Substitutions in a nanobody against a Roseateles DUF2218 domain-containing protein

Target, the DUF2218 domain-containing protein (possibly one domain of it): MFTAQSHISTERADAFLFKLCKHFGRKVPVQFDASQGEVQFDAGLCRMQSQDGRLLFTCSATDRDSALMLTRIIDGHMAMLMKQPDLSLDWQWGSTDSPAAAGAFVPR

Starting nanobody, numbered sequentially along the chain: EVQLVESGGGLVQAGGSLRLFCAASGFTPSNLISAWLRQAPGKRREWVALIPNRGDPSYADSVKDRFTISRDNAKNTVSLQMNSLKPEDTAIYFCARVDLYGRILWGQGTQVTVSS

Predicted starting complex, target first:
Amino acid sequence: MFTAQSHISTERADAFLFKLCKHFGRKVPVQFDASQGEVQFDAGLCRMQSQDGRLLFTCSATDRDSALMLTRIIDGHMAMLMKQPDLSLDWQWGSTDSPAAAGAFVPR
Amino acid sequence: EVQLVESGGGLVQAGGSLRLFCAASGFTPSNLISAWLRQAPGKRREWVALIPNRGDPSYADSVKDRFTISRDNAKNTVSLQMNSLKPEDTAIYFCARVDLYGRILWGQGTQVTVSS
Repeated sequence: MFTAQSHISTERADAFLFKLCKHFGRKVPVQFDASQGEVQFDAGLCRMQSQDGRLLFTCSATDRDSALMLTRIIDGHMAMLMKQPDLSLDWQWGSTDSPAAAGAFVPR
Repeated sequence: EVQLVESGGGLVQAGGSLRLFCAASGFTPSNLISAWLRQAPGKRREWVALIPNRGDPSYADSVKDRFTISRDNAKNTVSLQMNSLKPEDTAIYFCARVDLYGRILWGQGTQVTVSS
């Protein structure tokens, strides 16, 4: 299991979480509430959390290339939401990528 | 129904070059990402190159600096320039597109064989 984590600081964190989850949920399995979301993409899992003016992302997949694809999916959508076409989030990669580590998300 | 069709595969000597093309049959909605993957006989399909609708392409370490992915929006095609080919590059090469919902559409593949 490979993981990548990132965040973006925005006063619209709650609204962006809702927009992303509603959008993806039209075609892929999504569960979400006002502050957390989980999207099951073909390439793997992306978890989202809004807290304290931040929107946090955790992407996980069974191989590194799939996890990279998840990060590019998130980057592309955030670029559209922020109206910044060249936006790319700063992703931090997990060292062990175990299922237990992927499921024990801690906001940063 | 949209189908992806790869072309440009074939037999080439080690050190040679090939250019693969991927075209969509019919009209497609905007895609978010285009990619190339490959699968050698008896092995798992592995990612090769990825180009988002906006932003820089990314490459697998094994092909970095030898392969170049590019997009021609006017022709709705994506290509993969493969230089300095090695026998280990022998595989069926598939193109893929990721739609705006994160779903993947796969092509049927084109064979690339690199002889020593």

All structures and binding changes described here are computed predictions, not measurements.

Design 1. Applied to the starting nanobody, which is the first template, Arg103Lys is predicted to disfavor binding strongly. In the template, this CDR3 arginine lies against the target's Lys27 and Val28, whereas the lysine variant cannot be placed reliably. Both side chains are positive, so arginine's longer reach or flat guanidinium group may be what matters.

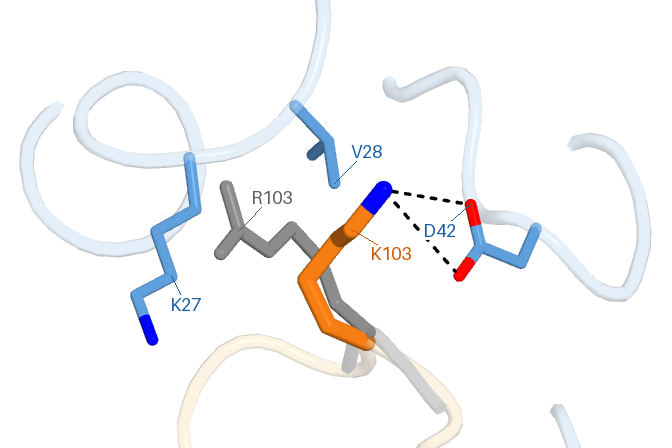
Arg103Lys beside target Lys27, Val28 and Asp42, with the old side chain in gray, the new one in orange and target residues in blue. Only one of the repeated predictions is pictured each time, with dashes for its possible hydrogen bonds; only those that persist from model to model count as bonds in the text.

Design 2. After Tyr101Leu, also in CDR3, the binder is expected to show a large loss in affinity relative to the template. The tyrosine rests against His23, Arg26 and Lys27 on a target helix, and with leucine no dependable complex emerges. An aromatic face suits histidine and long basic side chains, and hydrophobicity alone appears not to replace it.

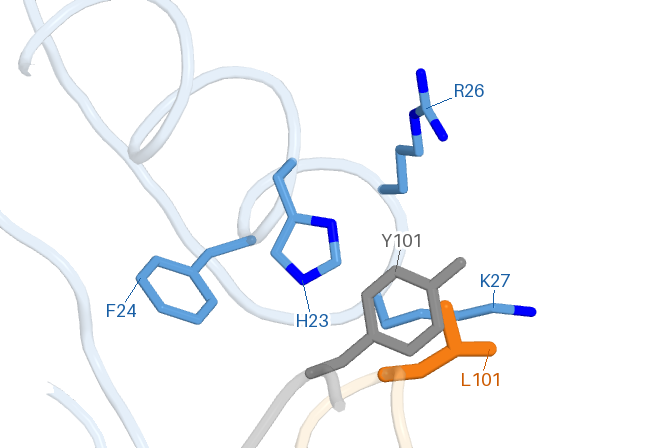
Tyr101Leu laid onto the template's pose, with target His23, Phe24, Arg26 and Lys27.

Design 3. The binder is changed by Ile104Val in CDR3, and what follows for predicted binding is impairment. Isoleucine lies against the target's Asp42 and hydrogen-bonds to it through the binder backbone. Valine only grazes Asp42 and Met69, and the neighboring binder Arg103 loses target Lys27. The shorter side chain may seat this stretch of the loop less well.

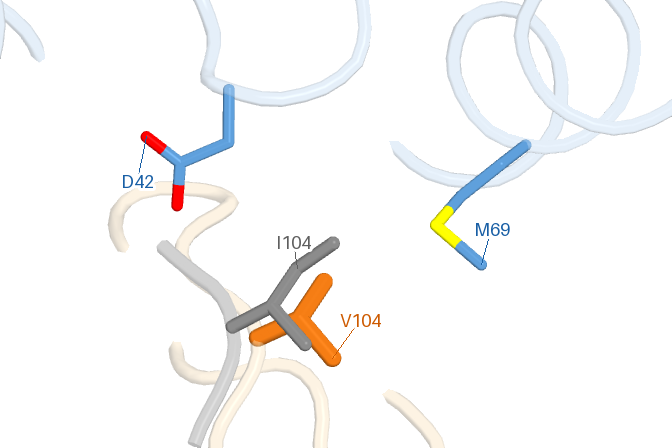
Ile104Val with target Asp42 and Met69.

Design 4. Assuming the binder acquires Ile33Ser in CDR1, the modelled complex is less stable. Isoleucine presses against the target's Arg72, which serine hardly reaches. The binder repositions, its Leu50 also leaving Arg72 while its Arg54 gains a hydrogen bond to the backbone of target Pro85. That bond apparently does not repay the lost nonpolar contact.

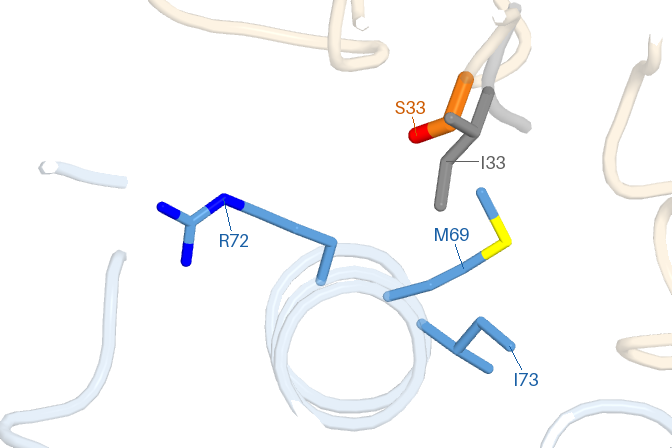
Ile33Ser with target Met69, Arg72 and Ile73.

Design 5. Versus the template, Leu100Gln is predicted to bind worse. This CDR3 position hydrogen-bonds through its backbone to the target's His23 and His77, and glutamine keeps those bonds. The contact lost is elsewhere, between binder Leu50 and target Arg72. A nonpolar side chain may suit position 100 better, but the local contacts do not explain the decline.

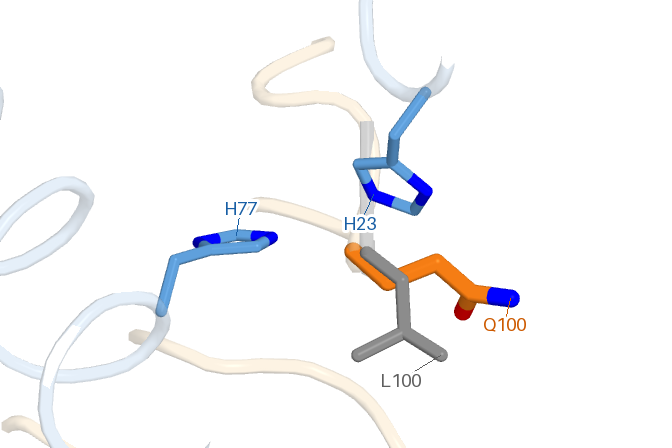
Leu100Gln with target His23 and His77.

Design 6. Applied to the template, Tyr101Lys disfavors binding in the prediction. Lysine leaves the tyrosine's site on target His23, Arg26 and Lys27, meeting Val28 and forming a backbone-to-backbone hydrogen bond with Asp42. As the binder moves, its Leu100 loses the histidine bonds and its Trp47 loses target Asp65. Binder Leu37 reaches target Met69, and binder Arg44 comes against the like-charged target Arg64. Losing the ring, and offering a positive charge to a basic patch, plausibly drives the rearrangement.

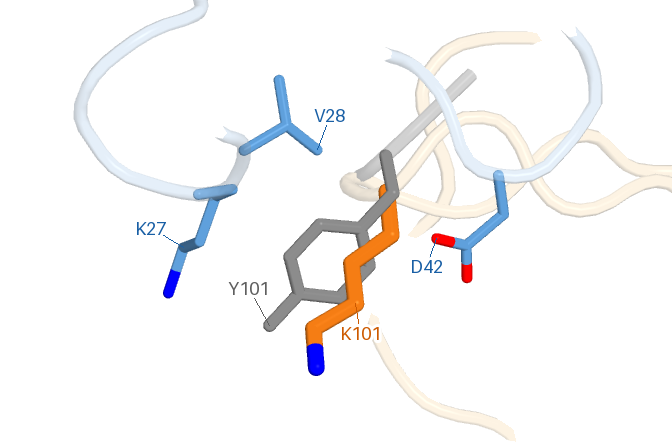
Tyr101Lys with target Lys27, Val28 and Asp42, the old binder laid onto the new pose.

Design 7. After Tyr101Ser, the computed affinity falls far below the template's. No credible binding mode is found. Serine retains a hydroxyl but is too small to cover the target's His23, Arg26 and Lys27, which suggests that tyrosine contributes mainly through its ring.

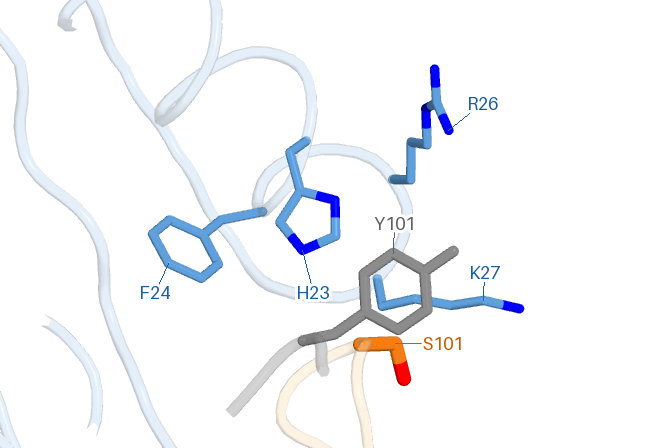
Tyr101Ser superposed on the template's pose, with target His23, Phe24, Arg26 and Lys27.

Design 8. The binder is changed by Tyr101Gln, and the predicted result is severe impairment. Again the docking is too uncertain to assign new contacts. Glutamine is longer than serine and can hydrogen-bond, but it presumably lacks the broad, rigid surface that tyrosine presents to the target helix.

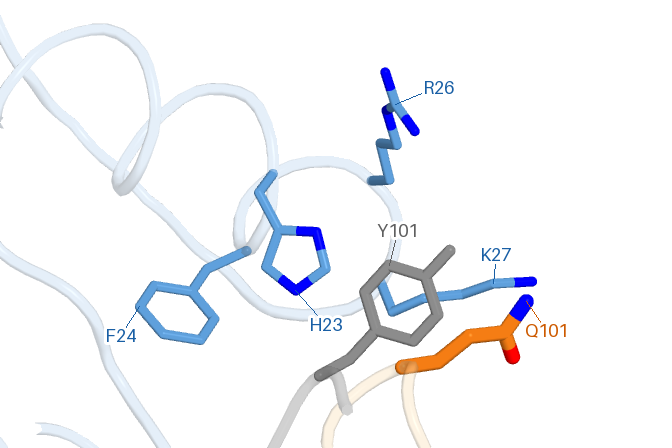
Tyr101Gln laid onto the template's pose, with target His23, Phe24, Arg26 and Lys27.

Design 9. Assuming the binder acquires Ile104Asn, the complex is expected to be much less stable. Isoleucine's contact and backbone bond with target Asp42 give way to an unreliable placement. Asparagine could in principle bond to an aspartate, yet the position seems to need more bulk or nonpolar surface than it offers.

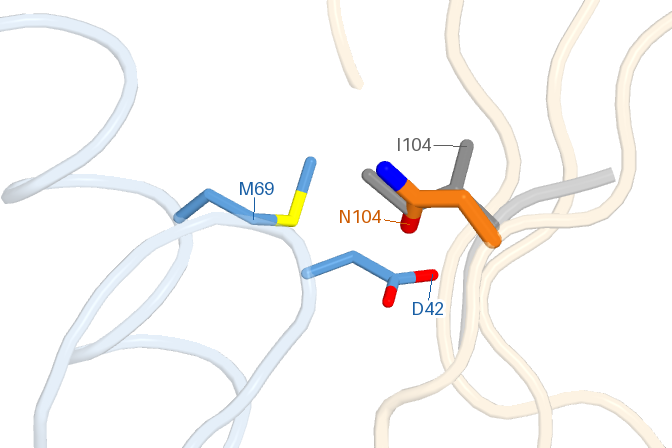
Ile104Asn with target Asp42 and Met69.

Design 10. Versus the template, Tyr101Trp binds about equally well in the prediction. Tryptophan stays against the target's His23 and Lys27, gives up Arg26 and adds a hydrogen bond to the His23 backbone. It is the only replacement here to hold the template's level, which supports a need for an aromatic ring. The template keeps tyrosine.

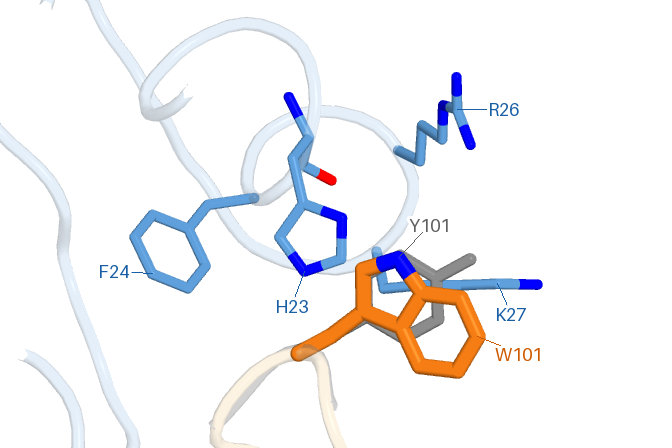
Tyr101Trp with target His23, Phe24, Arg26 and Lys27.

Design 11. Applied to the template, Leu50Phe in CDR2 is predicted to favor binding. Leucine contacts the target's Arg72, and phenylalanine keeps that contact while extending to Leu68 and Met69 on the same helix. The larger ring probably covers nonpolar surface that leucine leaves unused. This design becomes the template.

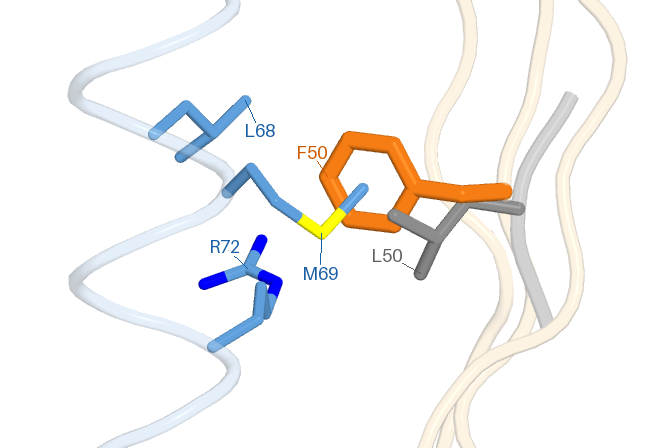
Leu50Phe with target Leu68, Met69 and Arg72.

Design 12. After Gly102Asn in CDR3, the binder is expected to show a large loss in affinity relative to the new template. Glycine only brushes the target's Phe41, Asp42 and Ile73, yet replacing it leaves no trustworthy complex. There may be no room for asparagine, or the loop may need a backbone conformation that glycine adopts most easily.

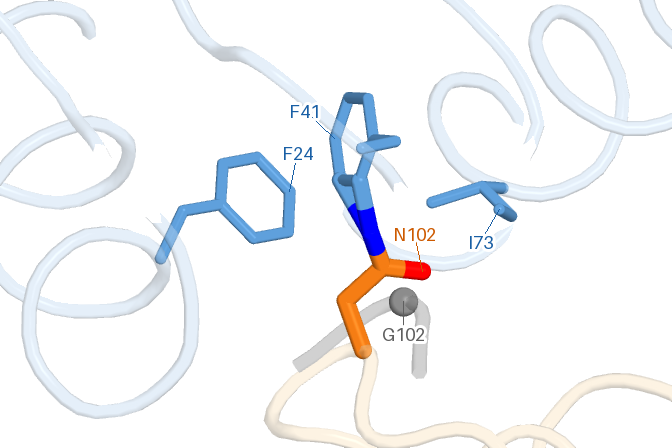
Gly102Asn with target Phe24, Phe41 and Ile73.

Design 13. The binder is changed by Ile104Tyr, with essentially no net effect on predicted binding. Tyrosine preserves both the backbone hydrogen bond and the contact with target Asp42, and it also reaches Ala43. The position evidently has room for a large ring, though the added contact brings no clear benefit. Isoleucine stays in the template.

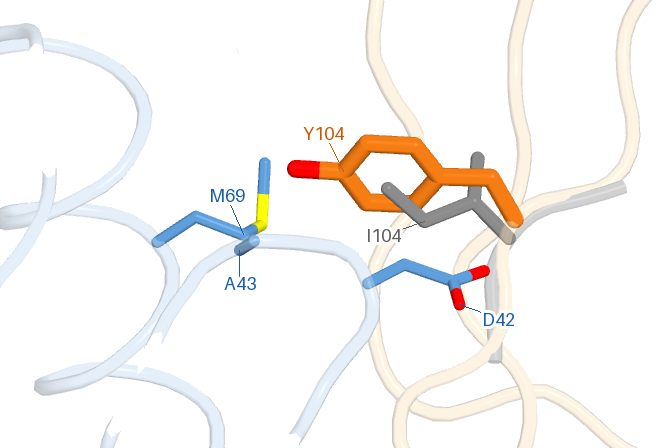
Ile104Tyr with target Asp42, Ala43 and Met69.

Design 14. Assuming the binder acquires Ile33Arg, the modelled complex is far less stable. In the current template, isoleucine nestles against the target's Met69, Arg72 and Ile73, while the arginine variant finds no convincing fit. A long, positive side chain is probably ill suited to a largely nonpolar site beside another arginine. Together with the serine result, this points to a hydrophobic requirement.

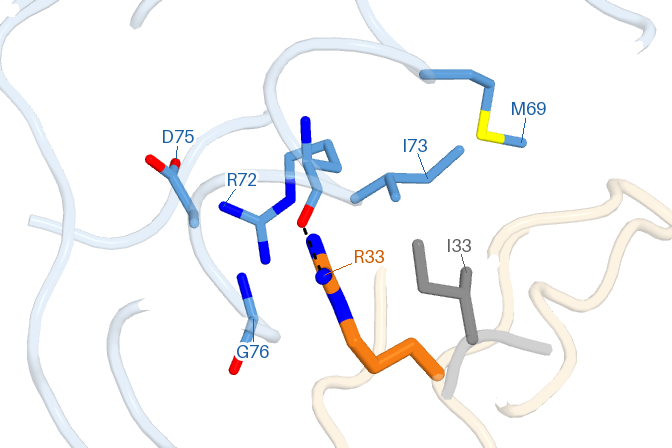
Ile33Arg with target Met69, Arg72, Ile73, Asp75 and Gly76.

Design 15. Versus the template, Arg103Asp is predicted to bind much worse. Arginine's contacts with target Lys27 and Val28 have no reliable counterpart in the variant. Aspartate might seem a match for Lys27, but it is short and lies near the target's acidic Asp42. Since lysine also fares badly, arginine's shape likely matters beyond its charge.

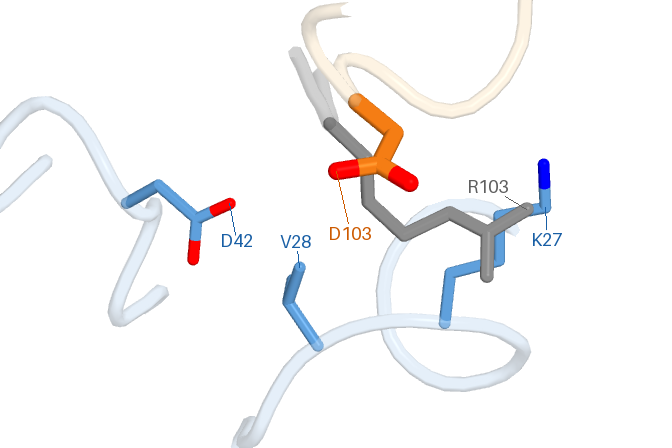
Arg103Asp with target Lys27, Val28 and Asp42.

Design 16. Applied to the template, Ile104Leu favors computed binding. Leucine keeps isoleucine's contact and backbone hydrogen bond with target Asp42. The binder settles differently, however, and its framework Trp47 gains a hydrogen bond to target Ser66. The local contacts do not explain the gain, which may come from the altered branching allowing a better overall seat. Leu104 joins Phe50 in the template.

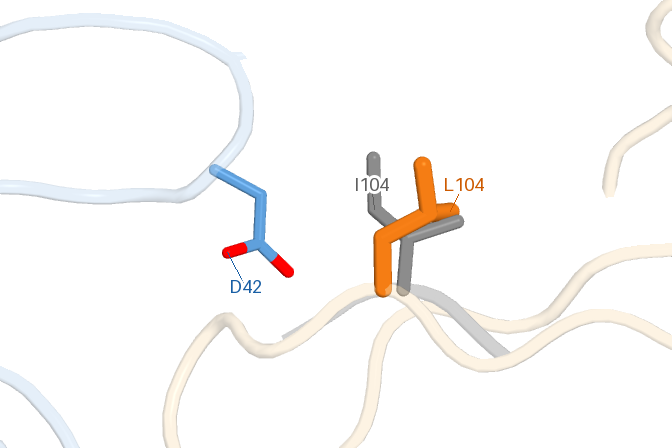
Ile104Leu with target Asp42.

Design 17. After Phe50Val, the binder is expected to show a steep loss in affinity relative to the template. Phenylalanine now lies against the target's Leu68 and Met69, and valine retains only Met69. As with the comparison between leucine and phenylalanine, the position appears to reward a side chain large enough to reach Leu68.

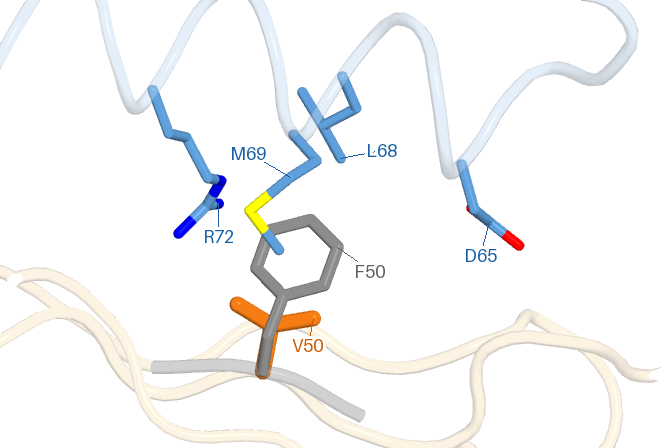
Phe50Val with target Asp65, Leu68, Met69 and Arg72.

Design 18. The binder is changed by Ser58His in CDR2, and what follows for predicted binding is enhancement. Serine hydrogen-bonds to target Arg72 in the starting complex, but in this template it only skims Leu68 and Arg72. Histidine hydrogen-bonds to Asp65 and lies against both Asp65 and Leu68. Its polar ring seems well suited to an acidic residue adjoining a nonpolar one, and the substitution is kept.

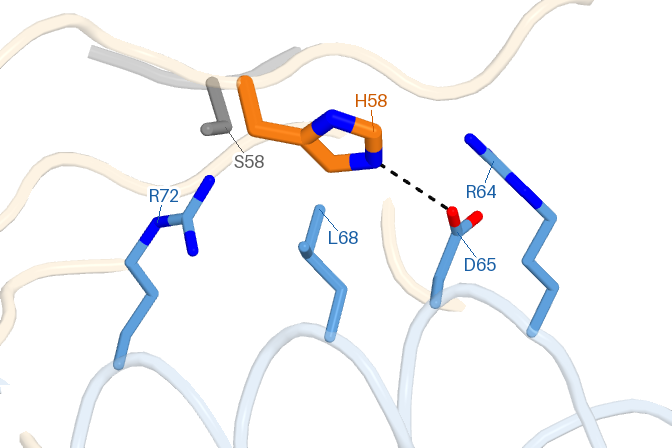
Ser58His with target Arg64, Asp65, Leu68 and Arg72.

The best design carries Leu50Phe, Ile104Leu and Ser58His. It is predicted to bind far better than the starting nanobody, with a confidently modelled interface.

Final sequence: EVQLVESGGGLVQAGGSLRLFCAASGFTPSNLISAWLRQAPGKRREWVAFIPNRGDPHYADSVKDRFTISRDNAKNTVSLQMNSLKPEDTAIYFCARVDLYGRLLWGQGTQVTVSS

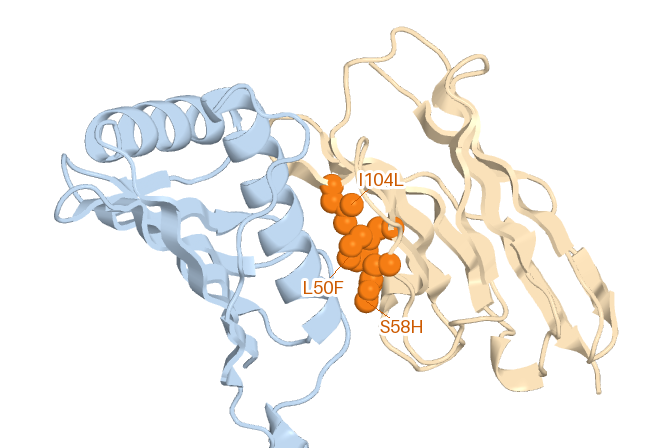
The final complex, with the target in pale blue, the binder in pale orange and the side chains that differ from the start as orange spheres.

Along the target's helical surface from Asp65 to Ile73, the predictions favor nonpolar coverage edged with hydrogen bonds. Binder Ile33 covers Met69, Arg72 and Ile73, the large ring of Phe50 covers Leu68 and Met69, and His58 bonds to Asp65. Framework Trp47 and binder Leu32, Pro52, Arg54 and Val98 also make contact, but their preferences are untested.

In CDR3, the predictions favor an aromatic residue at 101 against target His23 and Lys27, glycine at 102, and arginine at 103 against Lys27 and Val28. Position 100 bonds through its backbone to target His23 and His77 and does better with leucine than with glutamine. Position 104 needs a sizeable, mostly nonpolar side chain while its backbone bonds to target Asp42, and leucine is the best tried.

The predictions argue against serine or arginine at binder position 33, valine at 50, a nonaromatic residue at 101, asparagine at 102, and valine or asparagine at 104. They also disfavor replacing Arg103, even with a residue of the same charge.